The surface covered by this antibody Fv combined an N-terminal loop, neighbouring strand residues, a charged loop and one face of a helix. It belonged to an ABC transporter ATP-binding protein from Gammaproteobacteria, or possibly one domain of it. All structures and binding outcomes here were computed from models of the complex, and none was measured.

Target sequence: MPSPFLEIIELADGTVALRRPDEEGKPLLTIEFSEEARDFLQGNYVEVAKAMISTGMQMAGQIMEEDPDLEFDEHRVLH

Starting Fv: VH: EVKLLESGPGLVQPSQTLSLTCTVSGFSEKHYVDSWVRQPPGKGLEWIAAITNKGSPYYNSALKSRLSINRDTSKSQVFLKMNSLQTEDTAIYFCTRFATLRGYSYWGPGTMVTVSS VL: DIQMTQSPPSLSASLGDKVTITCQASQDLYFQFAWYQQKPGKAPRQLIRYIPNLLLGTPSRFSGSGSGRDFSFSISNVASEDIASYYCLQLRSGMTFGAGTKLEIK

Computed backbone of the complex, before any changes:
């Protein structure tokens, strides 16, 4: 299921990762559950990890838009 | 301020090849996806193709055999070619850039392409 | 490919009404979903990004919800400037827009 945007994938070892599809190397983030946690969640740990990534993407986007850049002269005034 | 502007031929004849250019200015993020989206008169939006900042192309599967998308990073331009035009390819063609981490898109005003004998 | 089923195709509302538009995807979309507004003769404008819930910067009378495959978009206190077509968009596999919902004011 390739996407030109960001993708959530499951790796062979059960790790869930967020990555850019056309870049090799390190994912943007990974979620790895302990064996005990995987046993507790049974078949649901992948979906739990995907939900965690989705929430994180929302928060990261909001944080980046709210970063102050008032140190530069070319900005609009924020109130 | 981020600006996108499409340019194209306006009127073309059936069987010809459409060539569109999108020029982007004022964008500073490193990771993005550029797409072409069309809208036939009175109809909805249809995605055509995308290209990443690394140059990886993606195509609408229904149109893929007729499409080519490319970029020239030094000129901040994205190009679309569509072969074998038919009258049903008449539409407004929009260029859009999606900032992938922010999840936000910027759009050009669109350019009308009419395919008529 | 991922199909998007958007309902209804059109709405007629009075000023001050609440309206709701739904989209159903053929596969789970996770965070890879957005809502767009398009006024006549204009380019689409994104209203909601990457979430089933409304972003903090979006006007309070707009709201989005849903998860998995089922998403909804609502406008409370409908105003004349809301006359537009509204589209859902999936970003998990290429881009697929819903068929759109045309909002008219009586």
């Amino acid at each position: 299921m390739p996407s030109p945007f960001l993708e959530i994938i499951e790796l062979a070892d059960g790790t869930v990762a967020l990555r850019r599809p056309d870049e090799e190397g390190k994912p943007l983030l990974t979620i790895e559950f302990s064996e005990e946690a995987r046993d507790f969640l049974q078949g649901n740990y992948v979906e739990v990890a995907k939900a965690m990534i989705s929430t994180g993407m929302q928060m990261a986007g909001q944080i980046m838009e709210e970063d102050p850049d008032l140190e530069f002269d070319e900005h609009r005034v924020l109130h | 301020e981020v600006k996108l502007l499409e340019s194209g031929p306006g009127l073309v004849q059936p069987s010809q090849t459409l060539s569109l250019t999108c020029t982007v200015s004022g964008f500073s993020e490193k990771h993005y996806v550029d797409s072409w989206v069309r809208q036939p008169p009175g109809k909805g939006l249809e995605w055509i193709a995308a290209i990443t900042n690394k140059g990886s192309p993606y195509y609408n599967s229904a149109l893929k055999s007729r499409l080519s998308i490319n970029r020239d990073t030094s000129k901040s331009q994205v190009f679309l070619k569509m072969n074998s035009l038919q009258t049903e390819d008449t539409a407004i063609y929009f260029c859009t850039r999606f900032a992938t981490l922010r999840g936000y898109s910027y759009w050009g005003p669109g350019t009308m392409v009419t395919v008529s004998s | 490919d991922i199909q998007m089923t958007q309902s209804p195709p059109s709405l007629s509302a009075s000023l001050g009404d609440k309206v709701t538009i739904t989209c159903q995807a053929s596969q789970d979309l996770y965070f890879q979903f957005a809502w767009y507004q398009q006024k006549p003769g204009k380019a689409p404008r994104q209203l909601i990004r990457y979430i089933p819930n409304l972003l903090l910067g979006t006007p309070s009378r707009f709201s989005g919800s849903g998860s998995g495959r089922d998403f909804s978009f609502s406008i409370s206190n409908v105003a004349s400037e809301d006359i537009a077509s509204y589209y859902c968009l999936q970003l998990r596999s290429g881009m697929t827009f819903g068929a759109g919902t045309k909002l008219e004011i009586k």

Numbering is sequential along each chain, with no antibody scheme applied. Binder residues are labelled VH or VL, and unlabelled residues are the target's. Each mutant was built on, and compared with, the best design so far, called the incumbent.

The first mutant changed VH serine 56 to threonine and VL arginine 49 to phenylalanine. The serine had hydrogen-bonded to Asp22, while the arginine lay against Gly61 and formed a salt bridge with Glu65. Predicted binding was essentially unchanged, and the starting design remained the incumbent. Threonine kept the hydrogen bond and phenylalanine covered the same helix residues, suggesting that the salt bridge was dispensable.

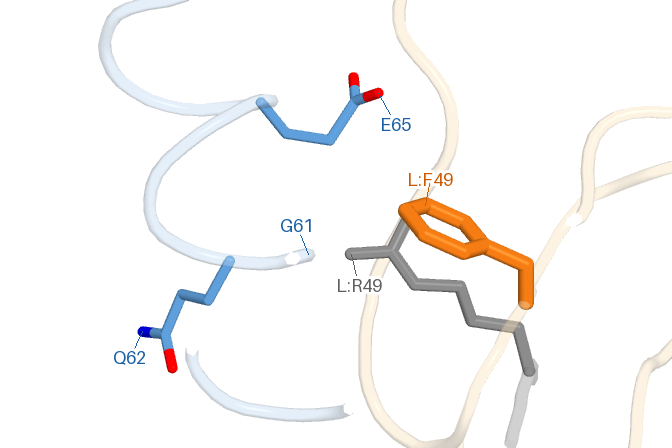
VL arginine 49 to phenylalanine beside Gly61, Gln62 and Glu65, with the old side chain gray, the new one orange and target residues blue. The close-ups each come from a single predicted structure, whose polar contacts are dashed; a bond that most other predictions lack is treated as absent in the text.

Next came VH histidine 31 to asparagine with VL phenylalanine 31 to methionine. The histidine had hydrogen-bonded to Arg20 and Glu23, and the phenylalanine sat among Leu6, Ile8, Leu18, Ser54 and Met57. This mutant was predicted to bind worse and was dropped. It could not be placed reliably on the target, so no contacts explained the loss, although flexible methionine might replace a flat ring poorly in that largely hydrophobic patch.

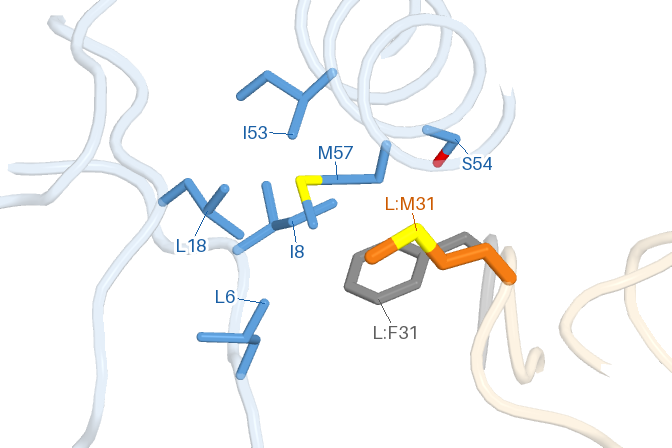
VL phenylalanine 31 to methionine near Leu6, Ile8, Leu18 and Met57.

VL leucine 55 to tyrosine was paired with VL arginine 92 to leucine. The former position had no consistent contact, and the latter made a backbone hydrogen bond to Ser3. Predicted binding stayed level, so neither was kept. The tyrosine only grazed Glu65, and the backbone bond survived, as such bonds often do when a side chain changes.

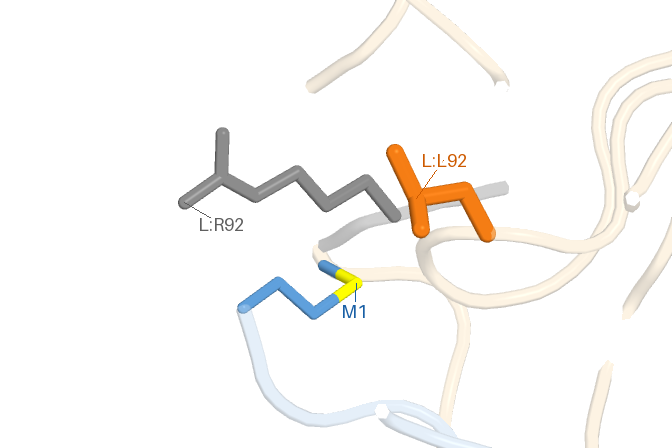
VL arginine 92 to leucine near Met1.

Another mutant combined VH lysine 54 to serine, at a position resting on Asp22 and Glu23, with VL phenylalanine 31 to leucine in the hydrophobic patch. Predicted binding was weaker, and the incumbent stood. The model gave no trustworthy arrangement of the complex. Losing the ring was again a plausible cause, but so was removing a positive charge beside two acids.

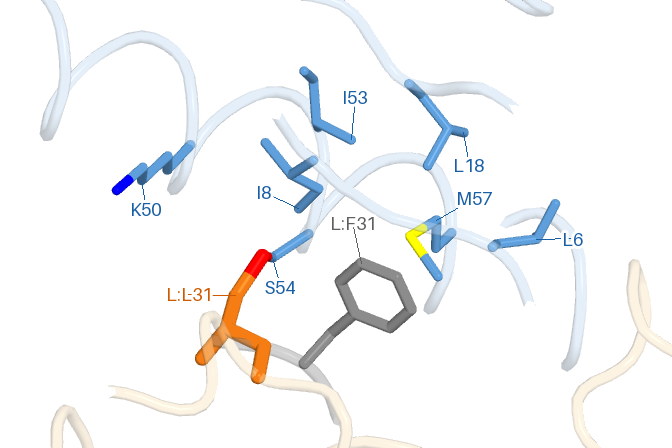
VL phenylalanine 31 to leucine near Leu6, Leu18, Ser54 and Met57.

VH histidine 31 to serine, VH threonine 100 to isoleucine and VL tyrosine 30 to phenylalanine followed. The histidine had bonded to Arg20 and Glu23, the threonine touched Phe5, and the tyrosine met Ile8 and hydrogen-bonded to Lys50. Predicted binding was about the same, and the set was left behind. Serine hardly reached its partners, whereas isoleucine added Leu6 and Arg20, and phenylalanine added Ser54 without the Lys50 bond. Extra packing may have offset lost hydrogen bonds.

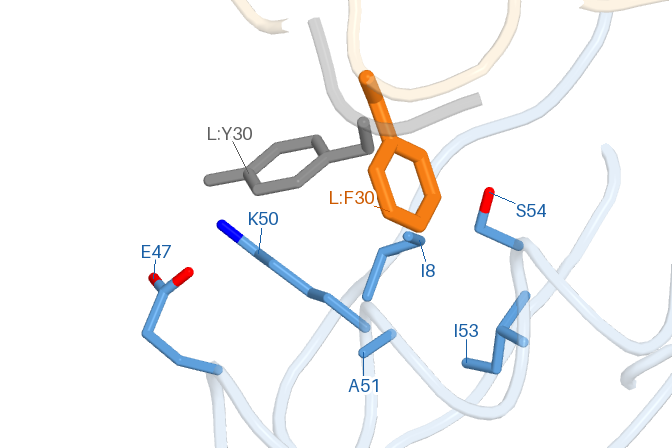
VL tyrosine 30 to phenylalanine near Ile8, Lys50 and Ser54.

VH histidine 31 to asparagine returned at the Arg20 and Glu23 contact, now with VL arginine 92 to glutamine at the backbone bond to Ser3. The pair was predicted to improve binding and became the incumbent. Asparagine rested against Arg20 and glutamine merely brushed Ser3, which did not explain the gain. Small shifts elsewhere may have mattered: VL Tyr30 gained a backbone hydrogen bond to Ser54, and VL Gln32 settled against Leu6. In hindsight, VL Met31 was the likelier culprit in the earlier asparagine mutant.

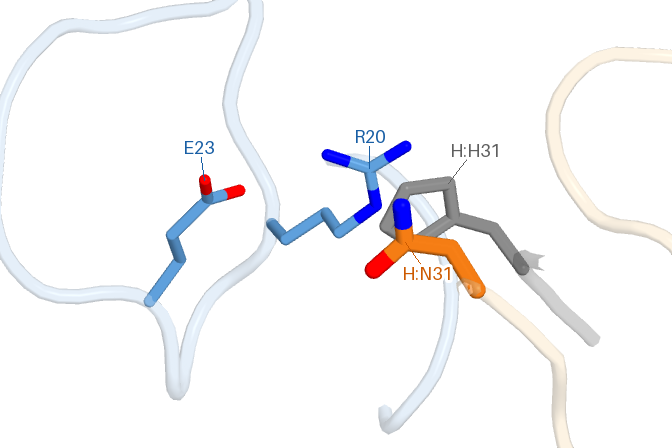
VH histidine 31 to asparagine beside Arg20 and Glu23.

On that background, VL tyrosine 30 to phenylalanine accompanied VL phenylalanine 31 to leucine. The tyrosine had touched Ile8 and bonded to Lys50 and Ser54, while its neighbour occupied the hydrophobic patch. Predicted binding was reduced, and both were discarded. VL Phe30 retained only packing against Lys50, and VL Leu31 reached Ser54 and Met57 but lost Leu6, Ile8 and Leu18. Leucine was probably too small to span the patch.

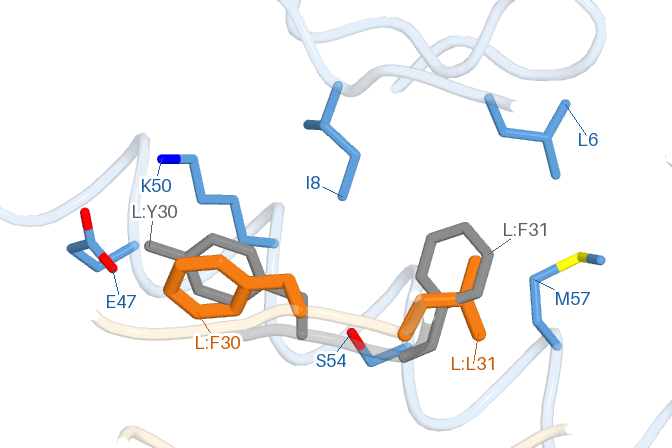
VL phenylalanine 31 to leucine and VL tyrosine 30 to phenylalanine near Leu6, Lys50, Ser54 and Met57, with the old binder laid onto the new pose.

The next substitutions were VH threonine 100 to aspartate and VL leucine 91 to methionine. Both old residues had touched Phe5, and the leucine's backbone bonded to Ser3. Predicted binding was stronger, so both were carried forward. Aspartate contacted Leu6 and formed a salt bridge with Arg20, while methionine stayed on Phe5. VL Gly94 now supplied a backbone bond to Ser3, and VL Asn53 bonded to Gln62. Charge pairing was an attractive explanation, though neither substitution was tested alone.

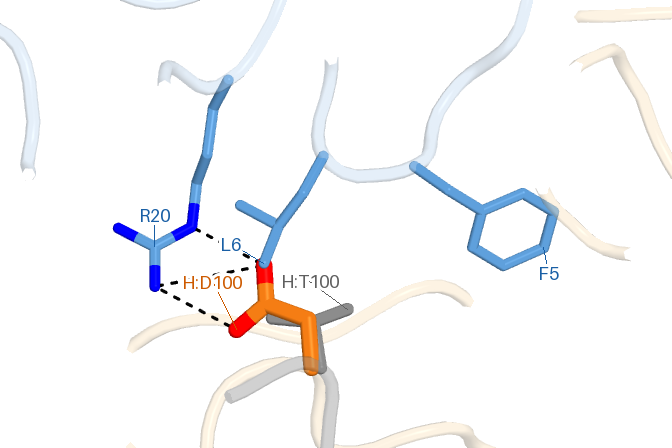
VH threonine 100 to aspartate near Phe5, Leu6 and Arg20.

VL glutamine 32 to methionine, VL isoleucine 51 to asparagine and VL methionine 95 to isoleucine went in together. The old residues had, respectively, hydrogen-bonded to the Leu6 backbone, made a backbone bond to Gln58 and touched Phe5. The combination was predicted to impair binding and was rejected. VL Met32 moved onto Phe5, VL Asn51 scarcely met Gln58, and VL Ile95 contacted Pro4 and Phe5. Lost hydrogen bonds probably contributed, since methionine's side chain cannot replace the glutamine amide.

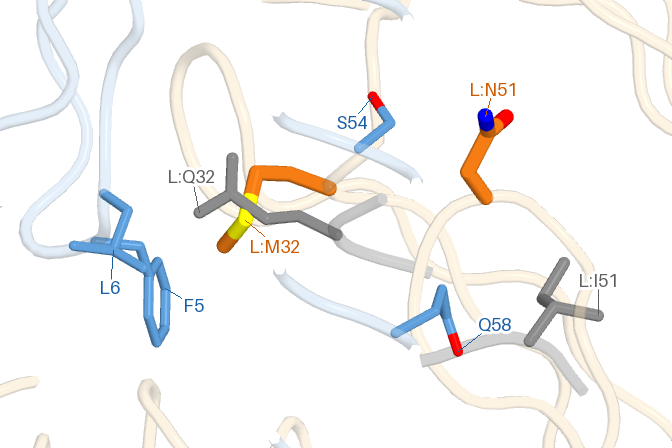
VL glutamine 32 to methionine and VL isoleucine 51 to asparagine near Phe5, Leu6 and Gln58.

VH threonine 52 to isoleucine came with VL leucine 56 to valine. The threonine had touched Pro4 and hydrogen-bonded to Asp22, and the leucine met Glu65 through packing and a backbone bond. With predicted binding unchanged, the incumbent stayed. Isoleucine lay against Pro4 and Pro21, and valine kept only the Glu65 packing. Nonpolar contact with the prolines may have compensated for the missing bonds.

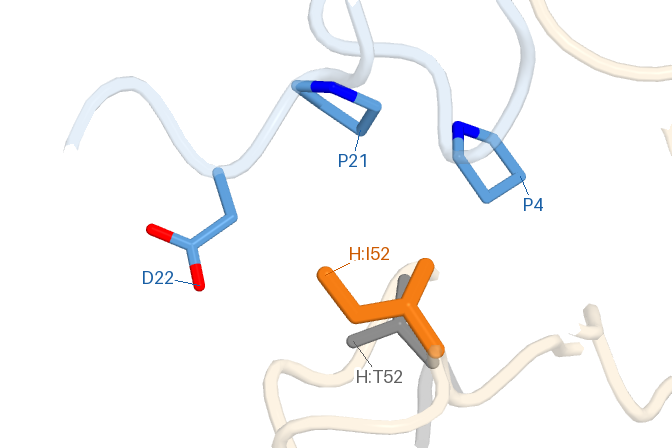
VH threonine 52 to isoleucine among Pro4, Pro21 and Asp22.

The following mutant carried VH valine 33 to leucine, VH threonine 52 to leucine and VH leucine 101 to phenylalanine. The valine had covered Pro4 and Phe5, the threonine met Pro4 and Asp22, and the leucine skimmed Arg20 and Leu28. It was predicted to bind worse and was set aside. Although VH Phe101 reached Leu28, Met57 and Met64, VH Tyr58 lost Pro4 and VH Asp100 lost Leu6. Both new leucines contacted Pro4, so their bulk may have displaced neighbours.

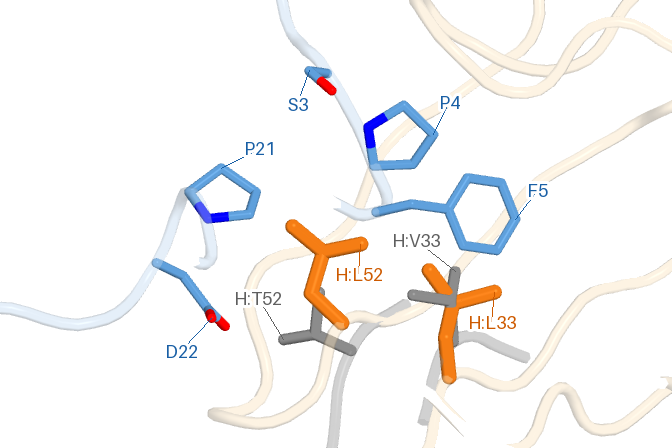
VH threonine 52 to leucine and VH valine 33 to leucine around Pro4, Phe5, Pro21 and Asp22.

VH lysine 54 to arginine, VH tyrosine 104 to lysine and VL serine 93 to tyrosine were then tried. The old lysine had lain against Asp22 and Glu23, the old tyrosine had no lasting contact, and the serine bonded to the Met1 backbone. Predicted binding improved, making this the incumbent. Arginine formed a salt bridge with Asp22 despite approaching the like-charged Arg20. VH Lys104 made no stable contact, VL Tyr93 grazed Ser3, and VL Phe31 gained Gln58. The salt bridge was a plausible contributor but was never isolated.

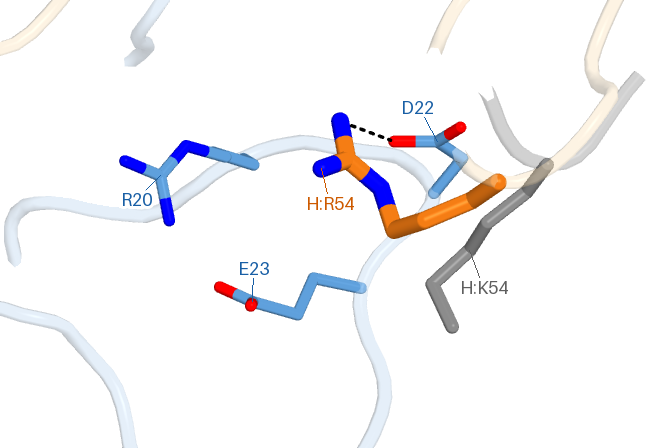
VH lysine 54 to arginine beside Arg20, Asp22 and Glu23.

VH phenylalanine 98 to tyrosine was combined with VL isoleucine 51 to lysine and VL tyrosine 93 to threonine. These positions had provided Phe5 packing, a backbone bond to Gln58 and a faint Ser3 contact. Predicted binding did not appreciably change, and none was retained. The new tyrosine still met Phe5, apparently accommodating its hydroxyl, while lysine only brushed Gln58 and threonine skimmed Met1 and Ser3.

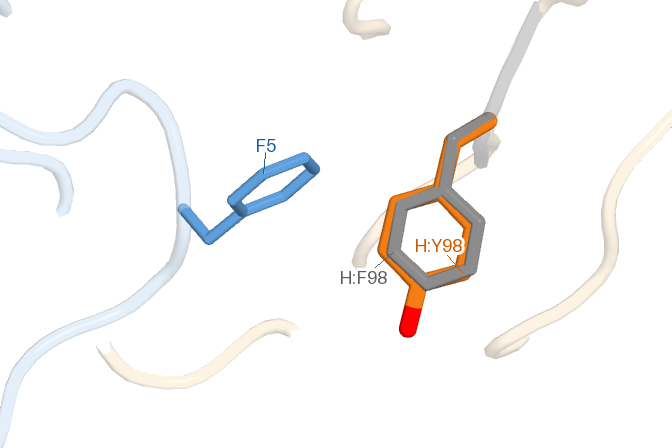
VH phenylalanine 98 to tyrosine beside Phe5.

VH phenylalanine 98 to leucine altered the same Phe5 contact, alongside VL leucine 55 to alanine at the fringe of Glu65. Predicted binding was comparable, leaving the incumbent in place. Leucine maintained the contact with Phe5, and alanine had no regular partner. VH position 98 therefore seemed not to require an aromatic ring.

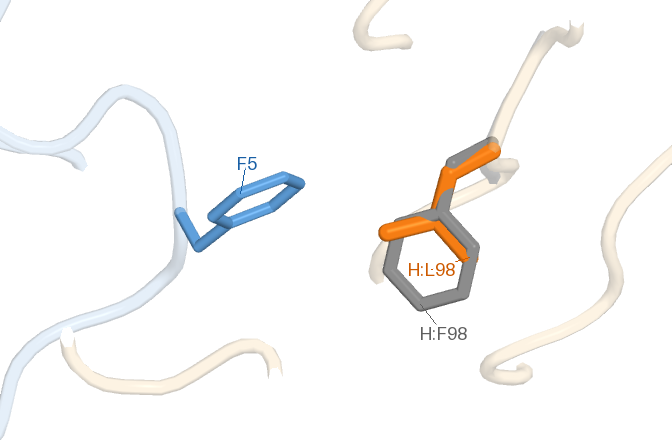
VH phenylalanine 98 to leucine beside Phe5.

Next were VH alanine 50 to phenylalanine and VL glutamine 32 to tryptophan. The alanine had just reached Pro4, while the glutamine lay against Leu6 and bonded to its backbone. Predicted binding was far weaker, and the pair was discarded. Phenylalanine pressed against Pro4, and tryptophan kept the Leu6 bond while adding Phe5, but VH Thr52 lost its packing against Pro4 and Asp22. Two large rings probably crowded the N-terminal loop, though the blame could not be divided.

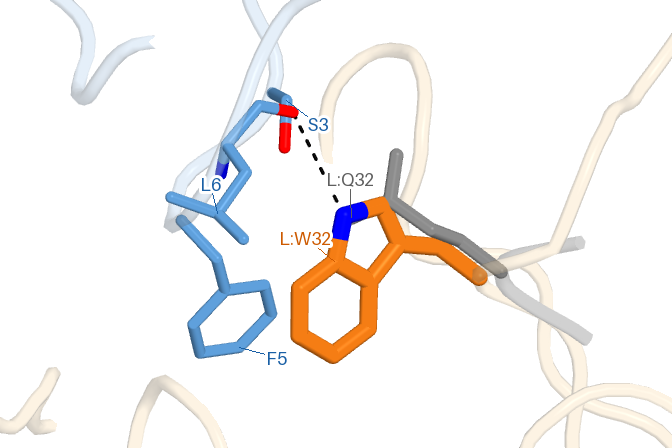
VL glutamine 32 to tryptophan near Ser3, Phe5 and Leu6.

VH lysine 30 to threonine was tested with VL proline 52 to threonine. The lysine had no persistent partner, and the proline lightly touched Gln58. Predicted binding was effectively unchanged, so the incumbent remained. VL Thr52 and the VL Tyr50 backbone bonded to Gln58, but VL Ile51 and VL Phe31 lost their contacts with it, which looked like an even exchange.

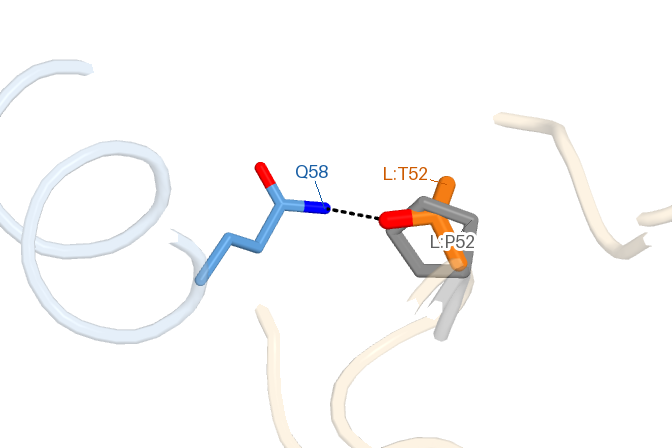
VL proline 52 to threonine beside Gln58.

VH glutamate 29 to threonine, VH threonine 52 to tyrosine and VL methionine 95 to alanine made up another mutant. The glutamate had no regular contact, the threonine engaged Pro4 and Asp22, and the methionine touched Phe5. These substitutions were predicted to weaken binding and were not kept. VH Thr29 grazed Glu71, and alanine still met Phe5. Tyrosine contacted Pro4 and Arg20 without bonding to Asp22, and VH Arg54 lost its salt bridge, suggesting that the ring disturbed the fit at the charged loop.

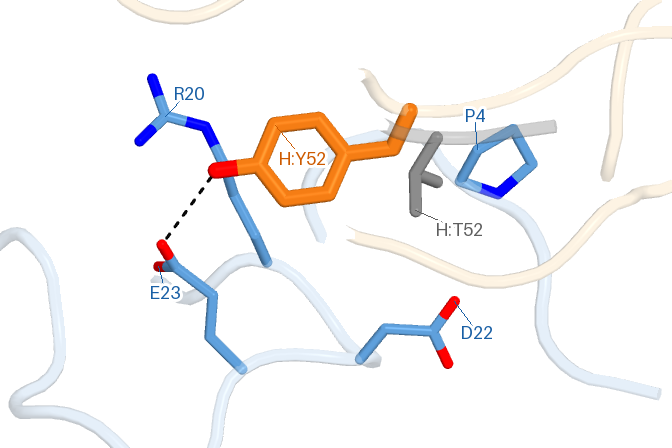
VH threonine 52 to tyrosine near Pro4, Arg20, Asp22 and Glu23.

The best design overall carried VH Asn31, VH Arg54, VH Asp100 and VH Lys104 together with VL Met91, VL Gln92 and VL Tyr93. It was predicted to bind far better than the start, and its interface was modelled with confidence.

Final Fv: VH: EVKLLESGPGLVQPSQTLSLTCTVSGFSEKNYVDSWVRQPPGKGLEWIAAITNRGSPYYNSALKSRLSINRDTSKSQVFLKMNSLQTEDTAIYFCTRFADLRGKSYWGPGTMVTVSS VL: DIQMTQSPPSLSASLGDKVTITCQASQDLYFQFAWYQQKPGKAPRQLIRYIPNLLLGTPSRFSGSGSGRDFSFSISNVASEDIASYYCLQMQYGMTFGAGTKLEIK

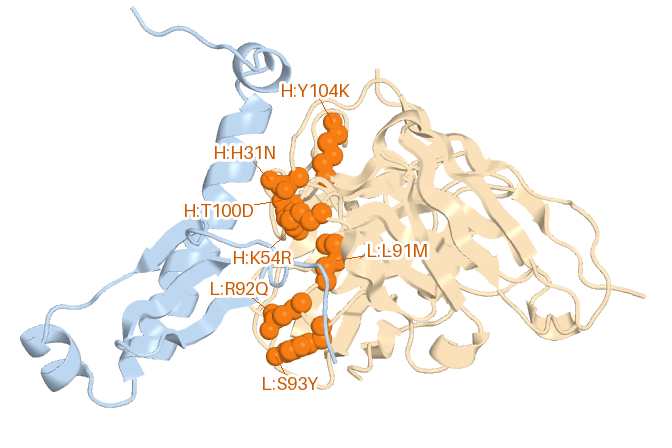
The whole final complex, with the target pale blue, the binder pale orange and side chains that differ from the start as orange spheres.

Taken together, the predictions favored a close hydrophobic fit around Pro4 and Phe5, supplied by VH Val33, VH Tyr58, VH Phe98, VL Met91 and VL Met95, with tyrosine or leucine also tolerated at VH position 98. They favored an aromatic ring at VL position 31 spanning Leu6, Leu18 and the helix, and a modestly sized hydrogen-bonding side chain at VL position 32 facing the Leu6 backbone. At the charged loop they favored complementary charges, with VH Asp100 opposite Arg20 and VH Arg54 opposite Asp22, supported by compact residues at VH positions 31, 52 and 56. Contacts near Gln58 and Glu65 appeared more interchangeable.

The changes to avoid, judging from mutants that each carried several substitutions, were replacing VL Phe31 with leucine or methionine, removing the polar group at VL position 32, and crowding the N-terminal loop with bulky residues there or at VH positions 33, 50 and 52. Extra contact from a larger side chain repeatedly came with weaker predicted binding when its neighbours lost their hold on the target's loops.